Q: The target is the addiction module toxin RelE from Candidatus Sungbacteria: MPARKIEWIEYSSKYTRSFRKLPRGIQEKAREREYIFMADAFDPRLKTHKLHGIFQGYWGYSVDNKYRVIFRFLNGSDALFFDIGLHPIYGGSE

The starting binder is a nanobody, numbered sequentially along its chain: EVQLQASGGGFVQPGGSLRLSCAASGATGDVERMGWFRQAPGKEREFVSAIFAEGPSIHYYADSVKGRFTISRDNSKNTVYLQMNSLRAEDTATYYCAWQLYYSYRGGITYWGQGTQVTVSS

Predicted starting complex, target first:
Amino acid sequence: MPARKIEWIEYSSKYTRSFRKLPRGIQEKAREREYIFMADAFDPRLKTHKLHGIFQGYWGYSVDNKYRVIFRFLNGSDALFFDIGLHPIYGGSE
Amino acid sequence: EVQLQASGGGFVQPGGSLRLSCAASGATGDVERMGWFRQAPGKEREFVSAIFAEGPSIHYYADSVKGRFTISRDNSKNTVYLQMNSLRAEDTATYYCAWQLYYSYRGGITYWGQGTQVTVSS
């Protein structure tokens, strides 16, 4: 499969609020993972996958073994980052 | 904050060219990306093009404008440009520039310009 390049990220207000509450080390890791995501949304390091249940239509990718970004693809090569946080909150919807 | 002023729009015949400019003022030191979006009446705003603020010139274009539009930057003037060639009626829209800064505490924050009108008509 060709790389799924992401050319622009829209940050929701929910994502921004959640990001501010993250430990500093996780904020730094999230930035590193954002660059990986933009180069290829399906890079294996991200473990990108569809979500289900209350998050039907959304996707998740890993920041580390605990934290995850919740996002959706927009029209074209954009993505909306909806939230970021601890994976137990989102794991039941996978 | 950051204030953005987009300019360079106008009326042009199909096949013509325009160059849009977007100048930034304020605290622009942490800018990561600059981009152009457009919105036609009755339609949702759509992505047109983006460029990274630093490093090698990495450019992105929507499929509908590839080969016709060129994004560029002049960091000494805090300005991003969109050269629009081979214009078509469907390119008619209000064009908005956006600058995205990354703050280590807050993450990415987008600032939007007011827009400049491009009208392509016979």
């Amino acid at each position: 499969m060709p790389a799924r390049k992401i050319e622009w990220i829209e940050y929701s207000s929910k994502y921004t609020r959640s990001f501010r509450k993250l430990p500093r080390g996780i904020q730094e890791k999230a930035r590193e993972r954002e660059y990986i995501f933009m180069a290829d949304a399906f890079d294996p390091r991200l473990k990108t996958h569809k979500l289900h249940g209350i998050f039907q239509g959304y996707w998740g990718y890993s920041v580390d073994n605990k934290y995850r970004v919740i996002f959706r693809f927009l029209n074209g090569s954009d993505a909306l980052f909806f939230d970021i946080g601890l994976h137990p909150i989102y794991g039941g919807s996978e | 904050e950051v204030q953005l002023q987009a300019s360079g729009g106008g009326f042009v015949q199909p096949g013509g060219s325009l160059r849009l400019s977007c100048a930034a003022s304020g605290a622009t030191g942490d800018v990561e990306r600059m981009g152009w979006f457009r919105q036609a009446p009755g339609k949702e705003r759509e992505f047109v093009s983006a460029i990274f603020a630093e490093g090698p010139s990495i450019h992105y274009y929507a499929d509908s404008v590839k080969g016709r539009f060129t994004i560029s930057r002049d960091n000494s003037k805090n300005t991003v440009y969109l050269q629009m060639n081979s214009l078509r009626a469907e390119d008619t829209a209000t064009y908005y520039c956006a600058w995205q800064l990354y703050y280590s505490y807050r993450g990415g924050i987008t600032y939007w310009g007011q827009g400049t009108q491009v009208t392509v008509s016979s």

What is the site like?

A: It combines target strands bearing W8, E10 and Y11 with helices bearing F19, R20, R24 and R31, mixing aromatic and charged side chains. Nothing here is measured; all structures and binding effects are a model's predictions. Each trial is compared with the baseline, the best design so far.

Q: The first trial is Y102F/G108P, in CDR3. The starting binder has no reliable pose, so the old contacts are unknown. Is it worth making for tighter binding?

A: Likely yes: predicted binding improves greatly, and this becomes the baseline. Binder F102 rests against target Y11, F19 and R31. Binder P108 meets target Y11, Y15 and F19, and its backbone hydrogen-bonds to target T16. Both nonpolar rings plausibly suit this aromatic patch, and proline may stiffen the loop, though their shares cannot be separated.

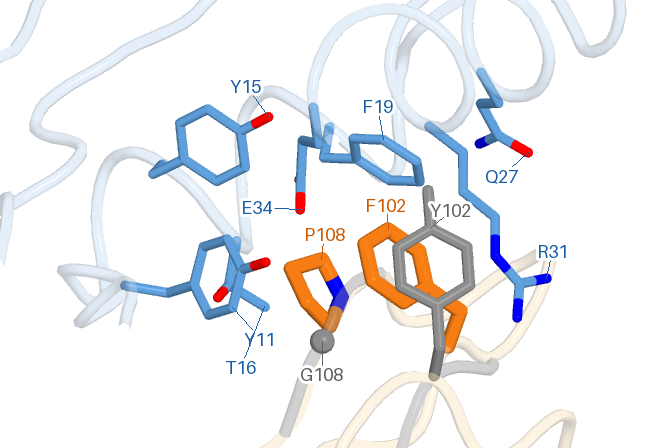
Y102F/G108P near target Y11, Y15 and F19, with old side chains gray, new ones orange and target residues blue. Only one of the repeated predictions is pictured each time, with dashes for its possible hydrogen bonds; the text goes by what most predictions agree on, which may be fewer bonds.

Q: D30Y/V31T changes CDR1, where binder D30 forms a salt bridge with target R31 and binder V31 has no lasting contact. Is binding better, or not?

A: Not; it is predicted to be worse. Neither new residue holds the target, and binder S104 and P108 each lose a contact. Removing the charge pair may contribute.

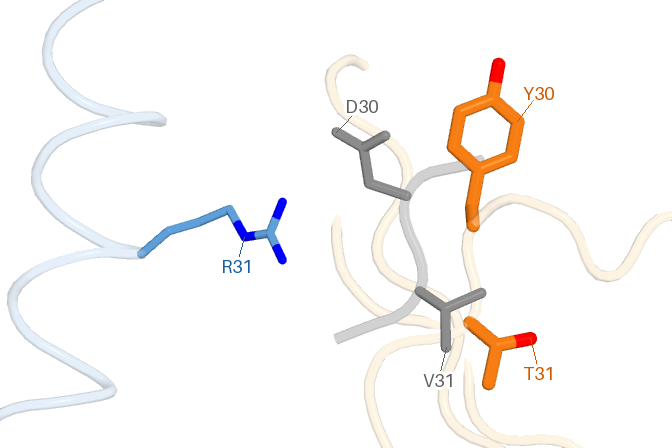
D30Y/V31T beside target R31.

Q: In D30E/Q100M/F102E/Y105W, binder D30 pairs with target R31, Q100 contacts target W8, I9 and Y11, F102 sits on the aromatic patch, and Y105 grazes target R20. How does the variant compare?

A: It is predicted to bind far more weakly, with no reliable pose. Putting a charge against target Y11 and F19 is a plausible cause, though the other changes may contribute.

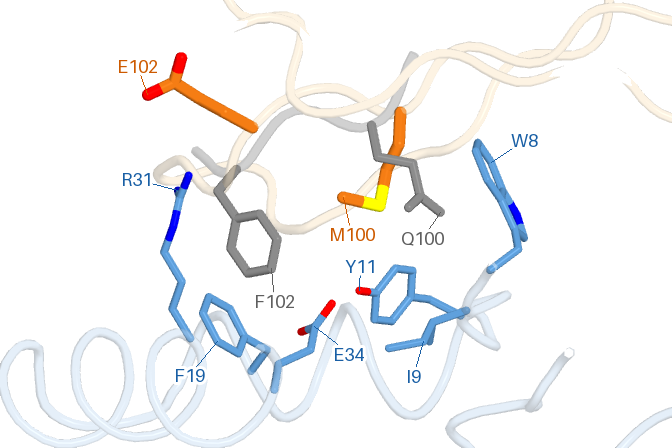
Q100M and F102E among target W8, Y11, F19 and R31.

Q: With D30L/V31W/E32Q/G107Y, binder D30 and E32 both pair with target R31, E32 also hydrogen-bonds to target Y35, V31 is free, and G107 skims target T16, F19 and R20. Better or worse?

A: Far worse, the prediction says, with no clear placement. Both acidic partners of target R31 are gone, and tyrosine may not fit where glycine lay.

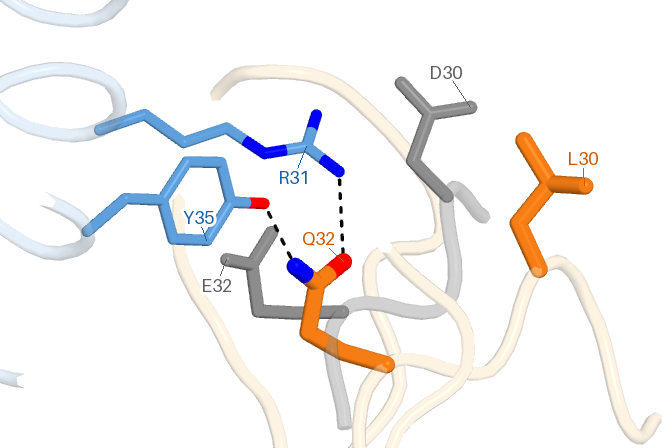
E32Q and D30L near target R31 and Y35.

Q: Take S57D/S104Y/Y105D/T110I. Binder S57, in CDR2, is free; S104's backbone hydrogen-bonds to target Q27; Y105 brushes target R20; and T110 brushes target W8 and Y11. Is this a worse binder?

A: No, it is predicted to bind better, and all four changes carry forward. Binder Y104 keeps the backbone bond and lies against target R24 and E28, while I110 packs against target W8 and Y11. D57 stays free and D105 only brushes target R20. The added packing probably outweighs the loss of hydrogen bonds from binder Q100 and P108.

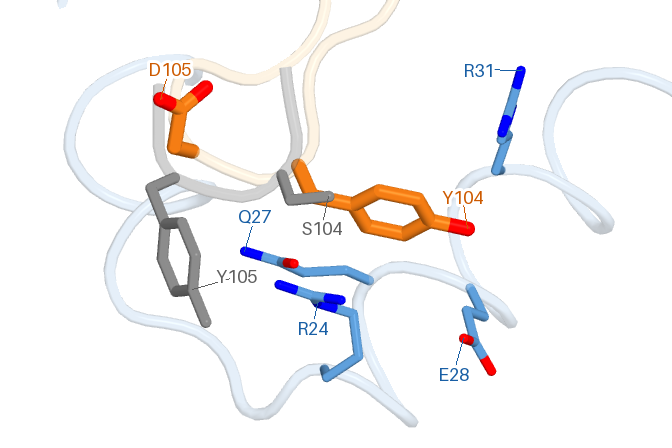
S104Y and Y105D by target R24, Q27 and E28.

Q: In D30E/R33E/F102S/D105G, binder D30 pairs with target R31; R33 contacts target W8, Y11 and M38 and pairs with target E34; F102 covers target F19 and R31; and D105 grazes target R20. Is it worth synthesizing?

A: No, it is expected to bind far worse, and no dependable pose emerges. The charge reversal could repel target E34, and serine cannot replace an aromatic ring's surface.

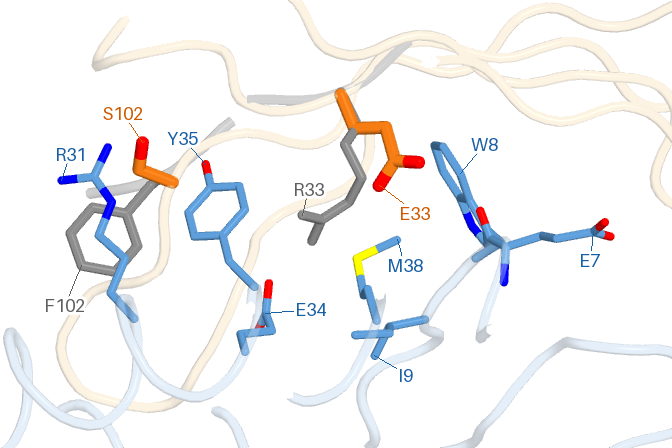
R33E and F102S laid onto the baseline pose, near target W8, R31, E34 and M38.

Q: For E32W/M34F/G35L/G107M, binder E32 bonds with target R31 and Y35, M34 and G35 just reach target W8, and G107 just reaches target F19. Does binding improve?

A: No, it is predicted to be much worse, with no settled pose. Every change adds bulk, which could crowd the interface or disturb the nanobody's fold, and a salt bridge is removed.

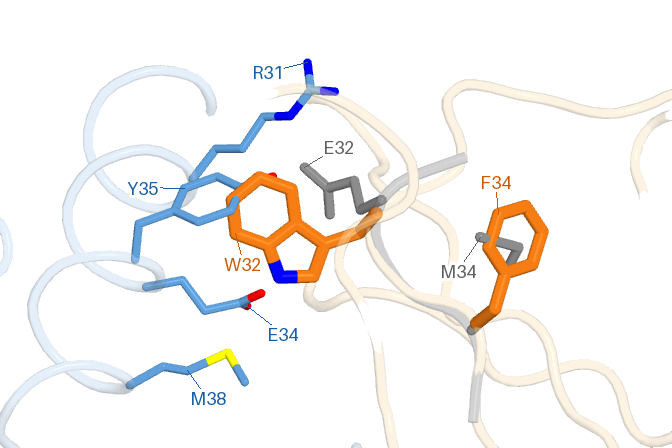
E32W and M34F laid onto the baseline pose, near target R31, E34 and Y35.

Q: Q100S/Y103S/R106L/I109R is all in CDR3. Binder Q100 leans on target Y11, R106 skims target T16 and R20, and Y103 and I109 have no steady partner. How does it bind against the baseline?

A: More tightly, as modelled, so it becomes the baseline. Binder S100 contacts target W8, L106's backbone hydrogen-bonds to target R20, R109 grazes target Y11 and T16, and S103 stays free. Binder Y104 adds packing with target F19 and Q27, and framework E44 bonds to target N75, although D30 loses its salt bridge. A smaller residue at 100 and less positive charge beside target R20 may let the loop settle closer.

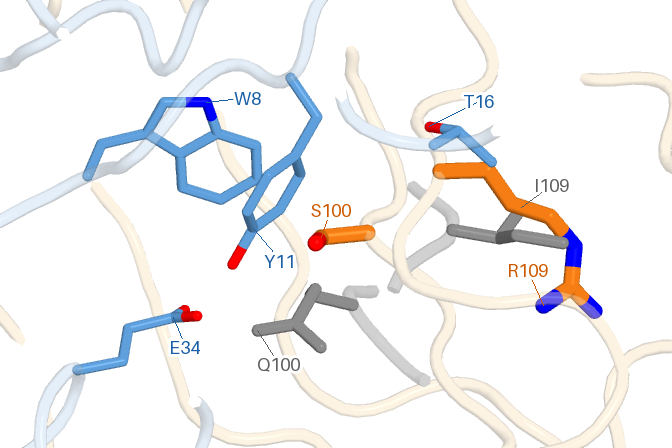
Q100S and I109R near target W8, Y11 and T16.

Q: In R33K/Y104T, binder R33 lies on target W8 and M38, and Y104 spans target F19, R24, Q27 and E28. Would it bind better or worse?

A: Much worse, by prediction. Binder K33 keeps only target W8, and T104 scarcely reaches target R24 and Q27. Threonine seems too short to cover the helix, making it the likelier culprit.

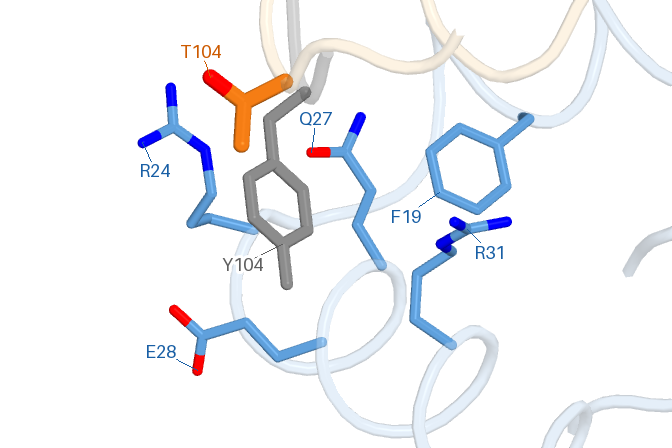
Y104T facing target F19, R24, Q27 and E28.

Q: Consider M34I/G107M/P108W/R109L. Binder M34 grazes target W8, G107 grazes target F19 and R20, P108 contacts target Y11, Y15, T16 and F19, and R109 grazes target Y11 and T16. Is it worse than the baseline?

A: Yes, far worse in the prediction. Binder M107 and W108 pack more widely, I34 changes little, and L109 makes no steady contact. But the backbone bonds to target T16 and R20 disappear, as does binder D105's salt bridge with target R24. The bulk probably displaces the loop.

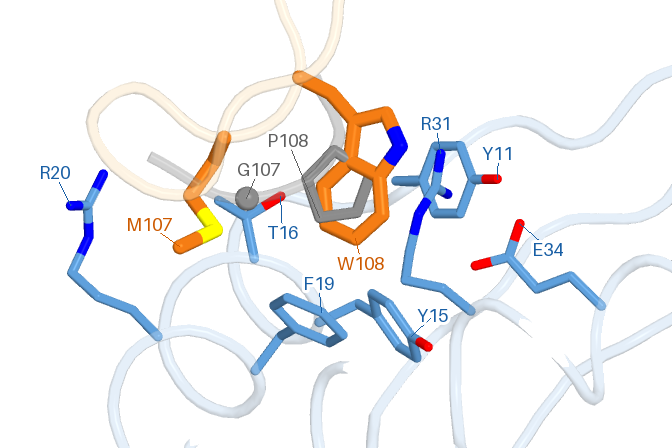
P108W and G107M against target Y11, Y15, T16, F19 and R20.

Q: With F102W/L106N/G107R/R109P, binder F102 covers target F19 and R31, L106's backbone bonds to target R20, G107 skims target F19 and R20, and R109 skims target Y11 and T16. Is it worth making?

A: No; computed binding is far worse, and the placement is uncertain. Tryptophan may be too large, arginine would sit near target R20, and another proline could distort the loop.

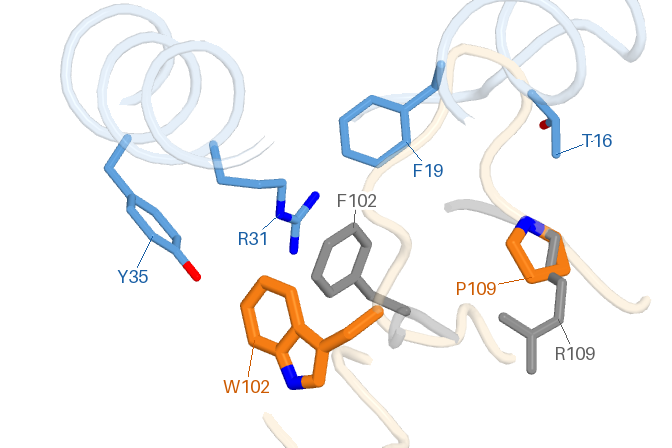
F102W and R109P laid onto the baseline pose, near target T16, F19 and R31.

Q: In R33K/M34L/G55D/I110V, binder R33 contacts target W8 and M38, M34 brushes target W8, G55 in CDR2 is free, and I110 contacts target W8 and Y11. Is binding better?

A: Not better; it is predicted to be about unchanged, so the baseline stays. Binder V110 and L34 keep the old contacts, K33 keeps target W8, and D55 is free. Since R33K is tolerated here, Y104T probably caused the earlier drop.

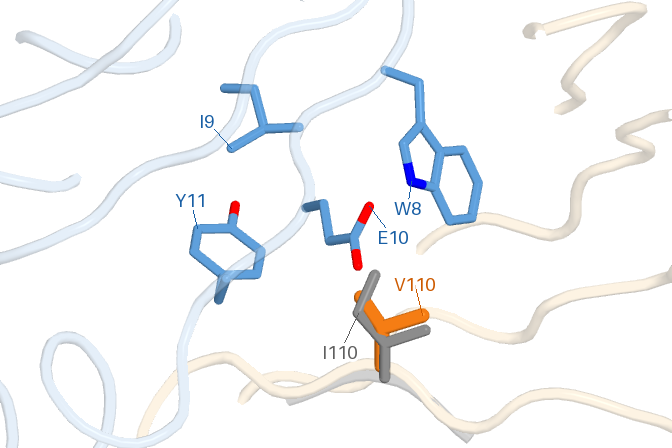
I110V by target W8, E10 and Y11.

Q: E32T/L106F changes binder E32, which pairs with target R31, and L106, whose backbone bonds to target R20. How does the variant compare?

A: It is expected to bind more weakly. Both interactions give way to glancing contacts. Binder F52 gains packing with target Y35 and M38, but apparently too little to compensate.

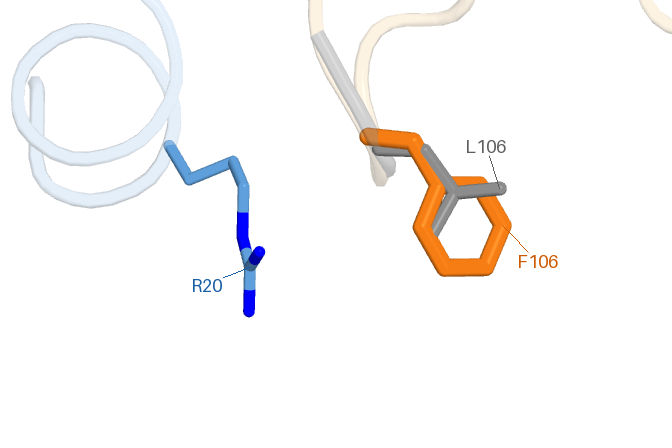
L106F beside target R20.

Q: For R33L/G35F/S100Y/Y104W, binder R33 and S100 contact target W8, G35 grazes it, and Y104 lies along the target's R24 helix. Better or worse?

A: Far worse, as predicted, with no trustworthy pose. Two new rings may crowd target W8, though the changes at binder 33 and 104 could also matter.

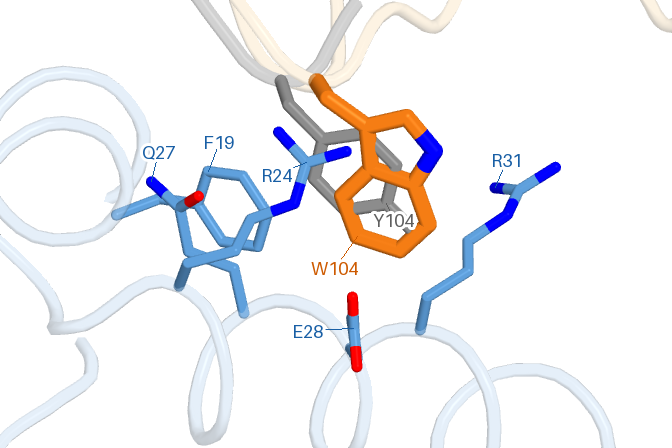
Y104W near target F19, R24, Q27 and E28.

Q: In R33T/F102W/Y104F/D105E, binder R33 contacts target W8 and M38, F102 and Y104 share target F19, and D105 pairs with target R24. Is this a worse binder?

A: Yes, far worse by prediction, and it finds no reliable pose. The old contacts do not single out a cause, although F102W also appeared in an earlier variant that lost its pose.

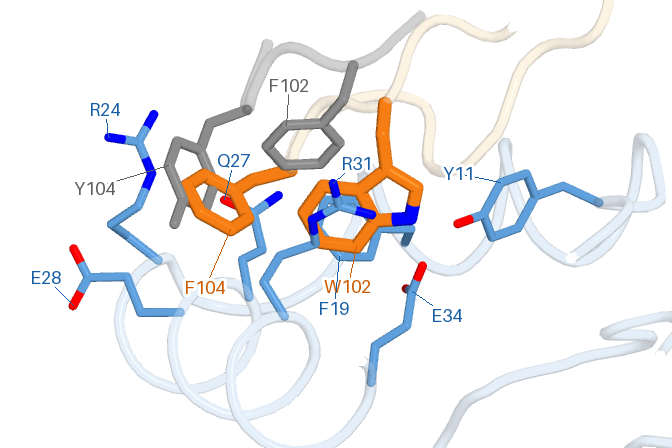
Y104F and F102W laid onto the baseline pose, near target F19, R24 and R31.

Q: With A98G/S100G/F102L/L106V, binder A98 and S100 touch target W8, F102 covers target F19 and R31, and L106's backbone bonds to target R20. Is it worth synthesizing?

A: No, it is predicted to bind far worse, without a definite pose. Every side chain shrinks, probably costing packing, and the glycines may loosen CDR3.

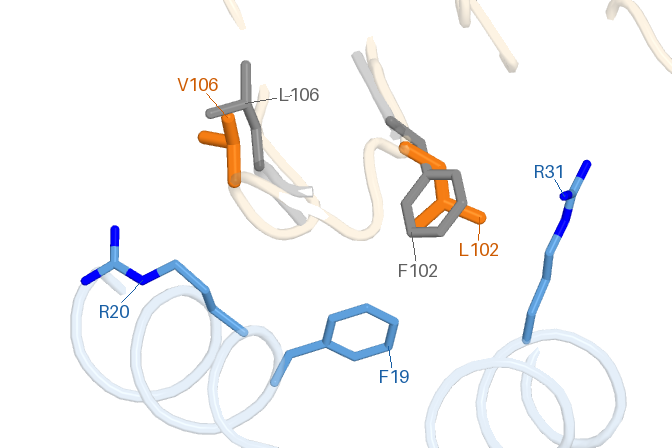
F102L and L106V near target F19, R20 and R31.

Q: S100L/F102L changes binder S100, against target W8, and F102, against target F19 and R31. Is binding better, or not?

A: Not; modelled binding is much worse, with no convincing pose. Leucine may be too bulky at 100 or a poor substitute for the flat ring at 102, or both.

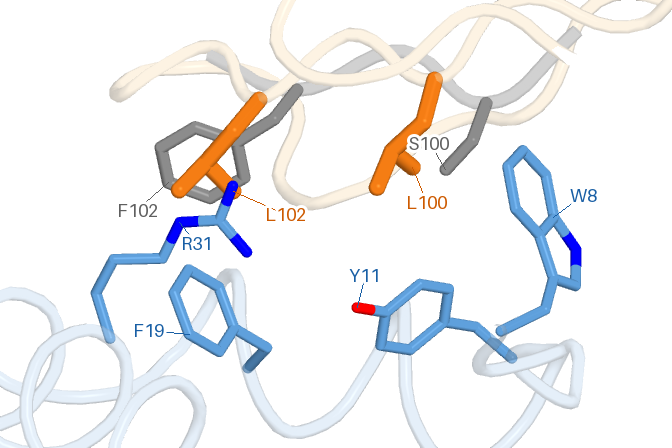
F102L and S100L among target W8, Y11, F19 and R31.

Q: In A98I/S100R/L106Y/I110L, binder A98 and S100 touch target W8, L106's backbone bonds to target R20, and I110 contacts target W8 and Y11. How does it bind against the baseline?

A: Far more weakly, the model predicts. Binder I98 and Y106 keep the old contacts, while L110 trades target W8 for E10. Binder R100 gains bonds to target Y11 and E34 but approaches the positive target R31. Repulsion or crowding may outweigh those gains.

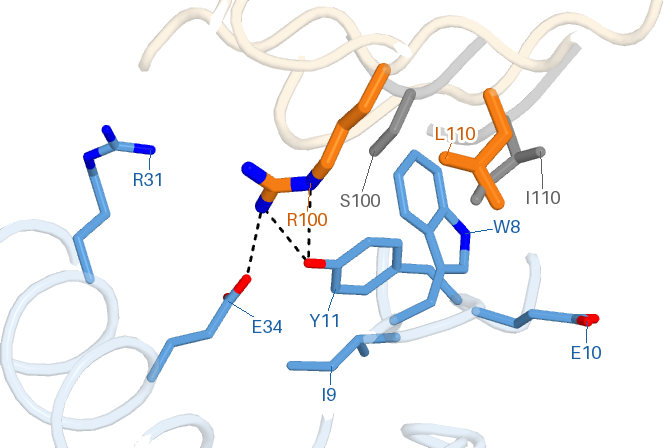
I110L and S100R near target W8, E10, Y11, R31 and E34.

Q: Which design is best overall?

A: The one from trial 8, combining Y102F/G108P, S57D/S104Y/Y105D/T110I and Q100S/Y103S/R106L/I109R. It has a confident modelled interface and is predicted to bind far better than the start.

Its sequence is: EVQLQASGGGFVQPGGSLRLSCAASGATGDVERMGWFRQAPGKEREFVSAIFAEGPDIHYYADSVKGRFTISRDNSKNTVYLQMNSLRAEDTATYYCAWSLFSYDLGPRIYWGQGTQVTVSS

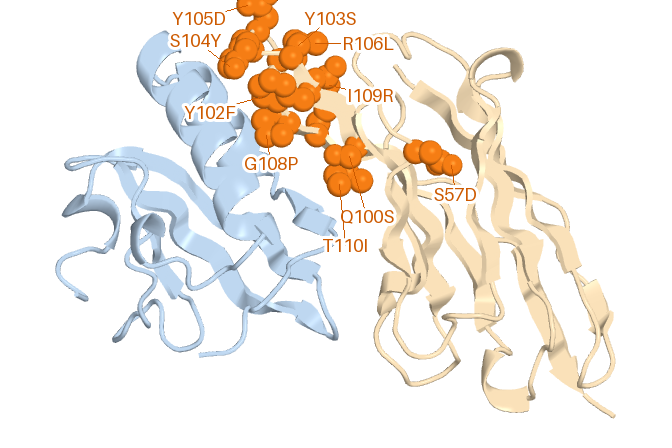
The final complex, target pale blue and binder pale orange, with side chains that differ from the start as orange spheres.

Q: What does this target want from a binder?

A: The predictions favor close packing on its aromatic residues, though changes came in groups, so individual preferences are inferences. Binder F102 and P108 supply nonpolar rings around target Y11, Y15 and F19, and Y104 supplies a broad ring along the neighboring helix. Target W8 is enclosed by binder R33, F37, F47, A50, small residues at 98 and 100, and isoleucine or valine at 110.

Around that core, binder E32 and D105 offer acids to target R31 and R24, framework R45 pairs with target E10, and the backbones of binder L106 and P108 bond to target R20 and T16.

The predictions disfavor replacing binder F102, shrinking Y104, removing E32's charge, or adding bulk at 35, 100, 107 and 108. Extra contacts appear to help only when CDR3 still fits.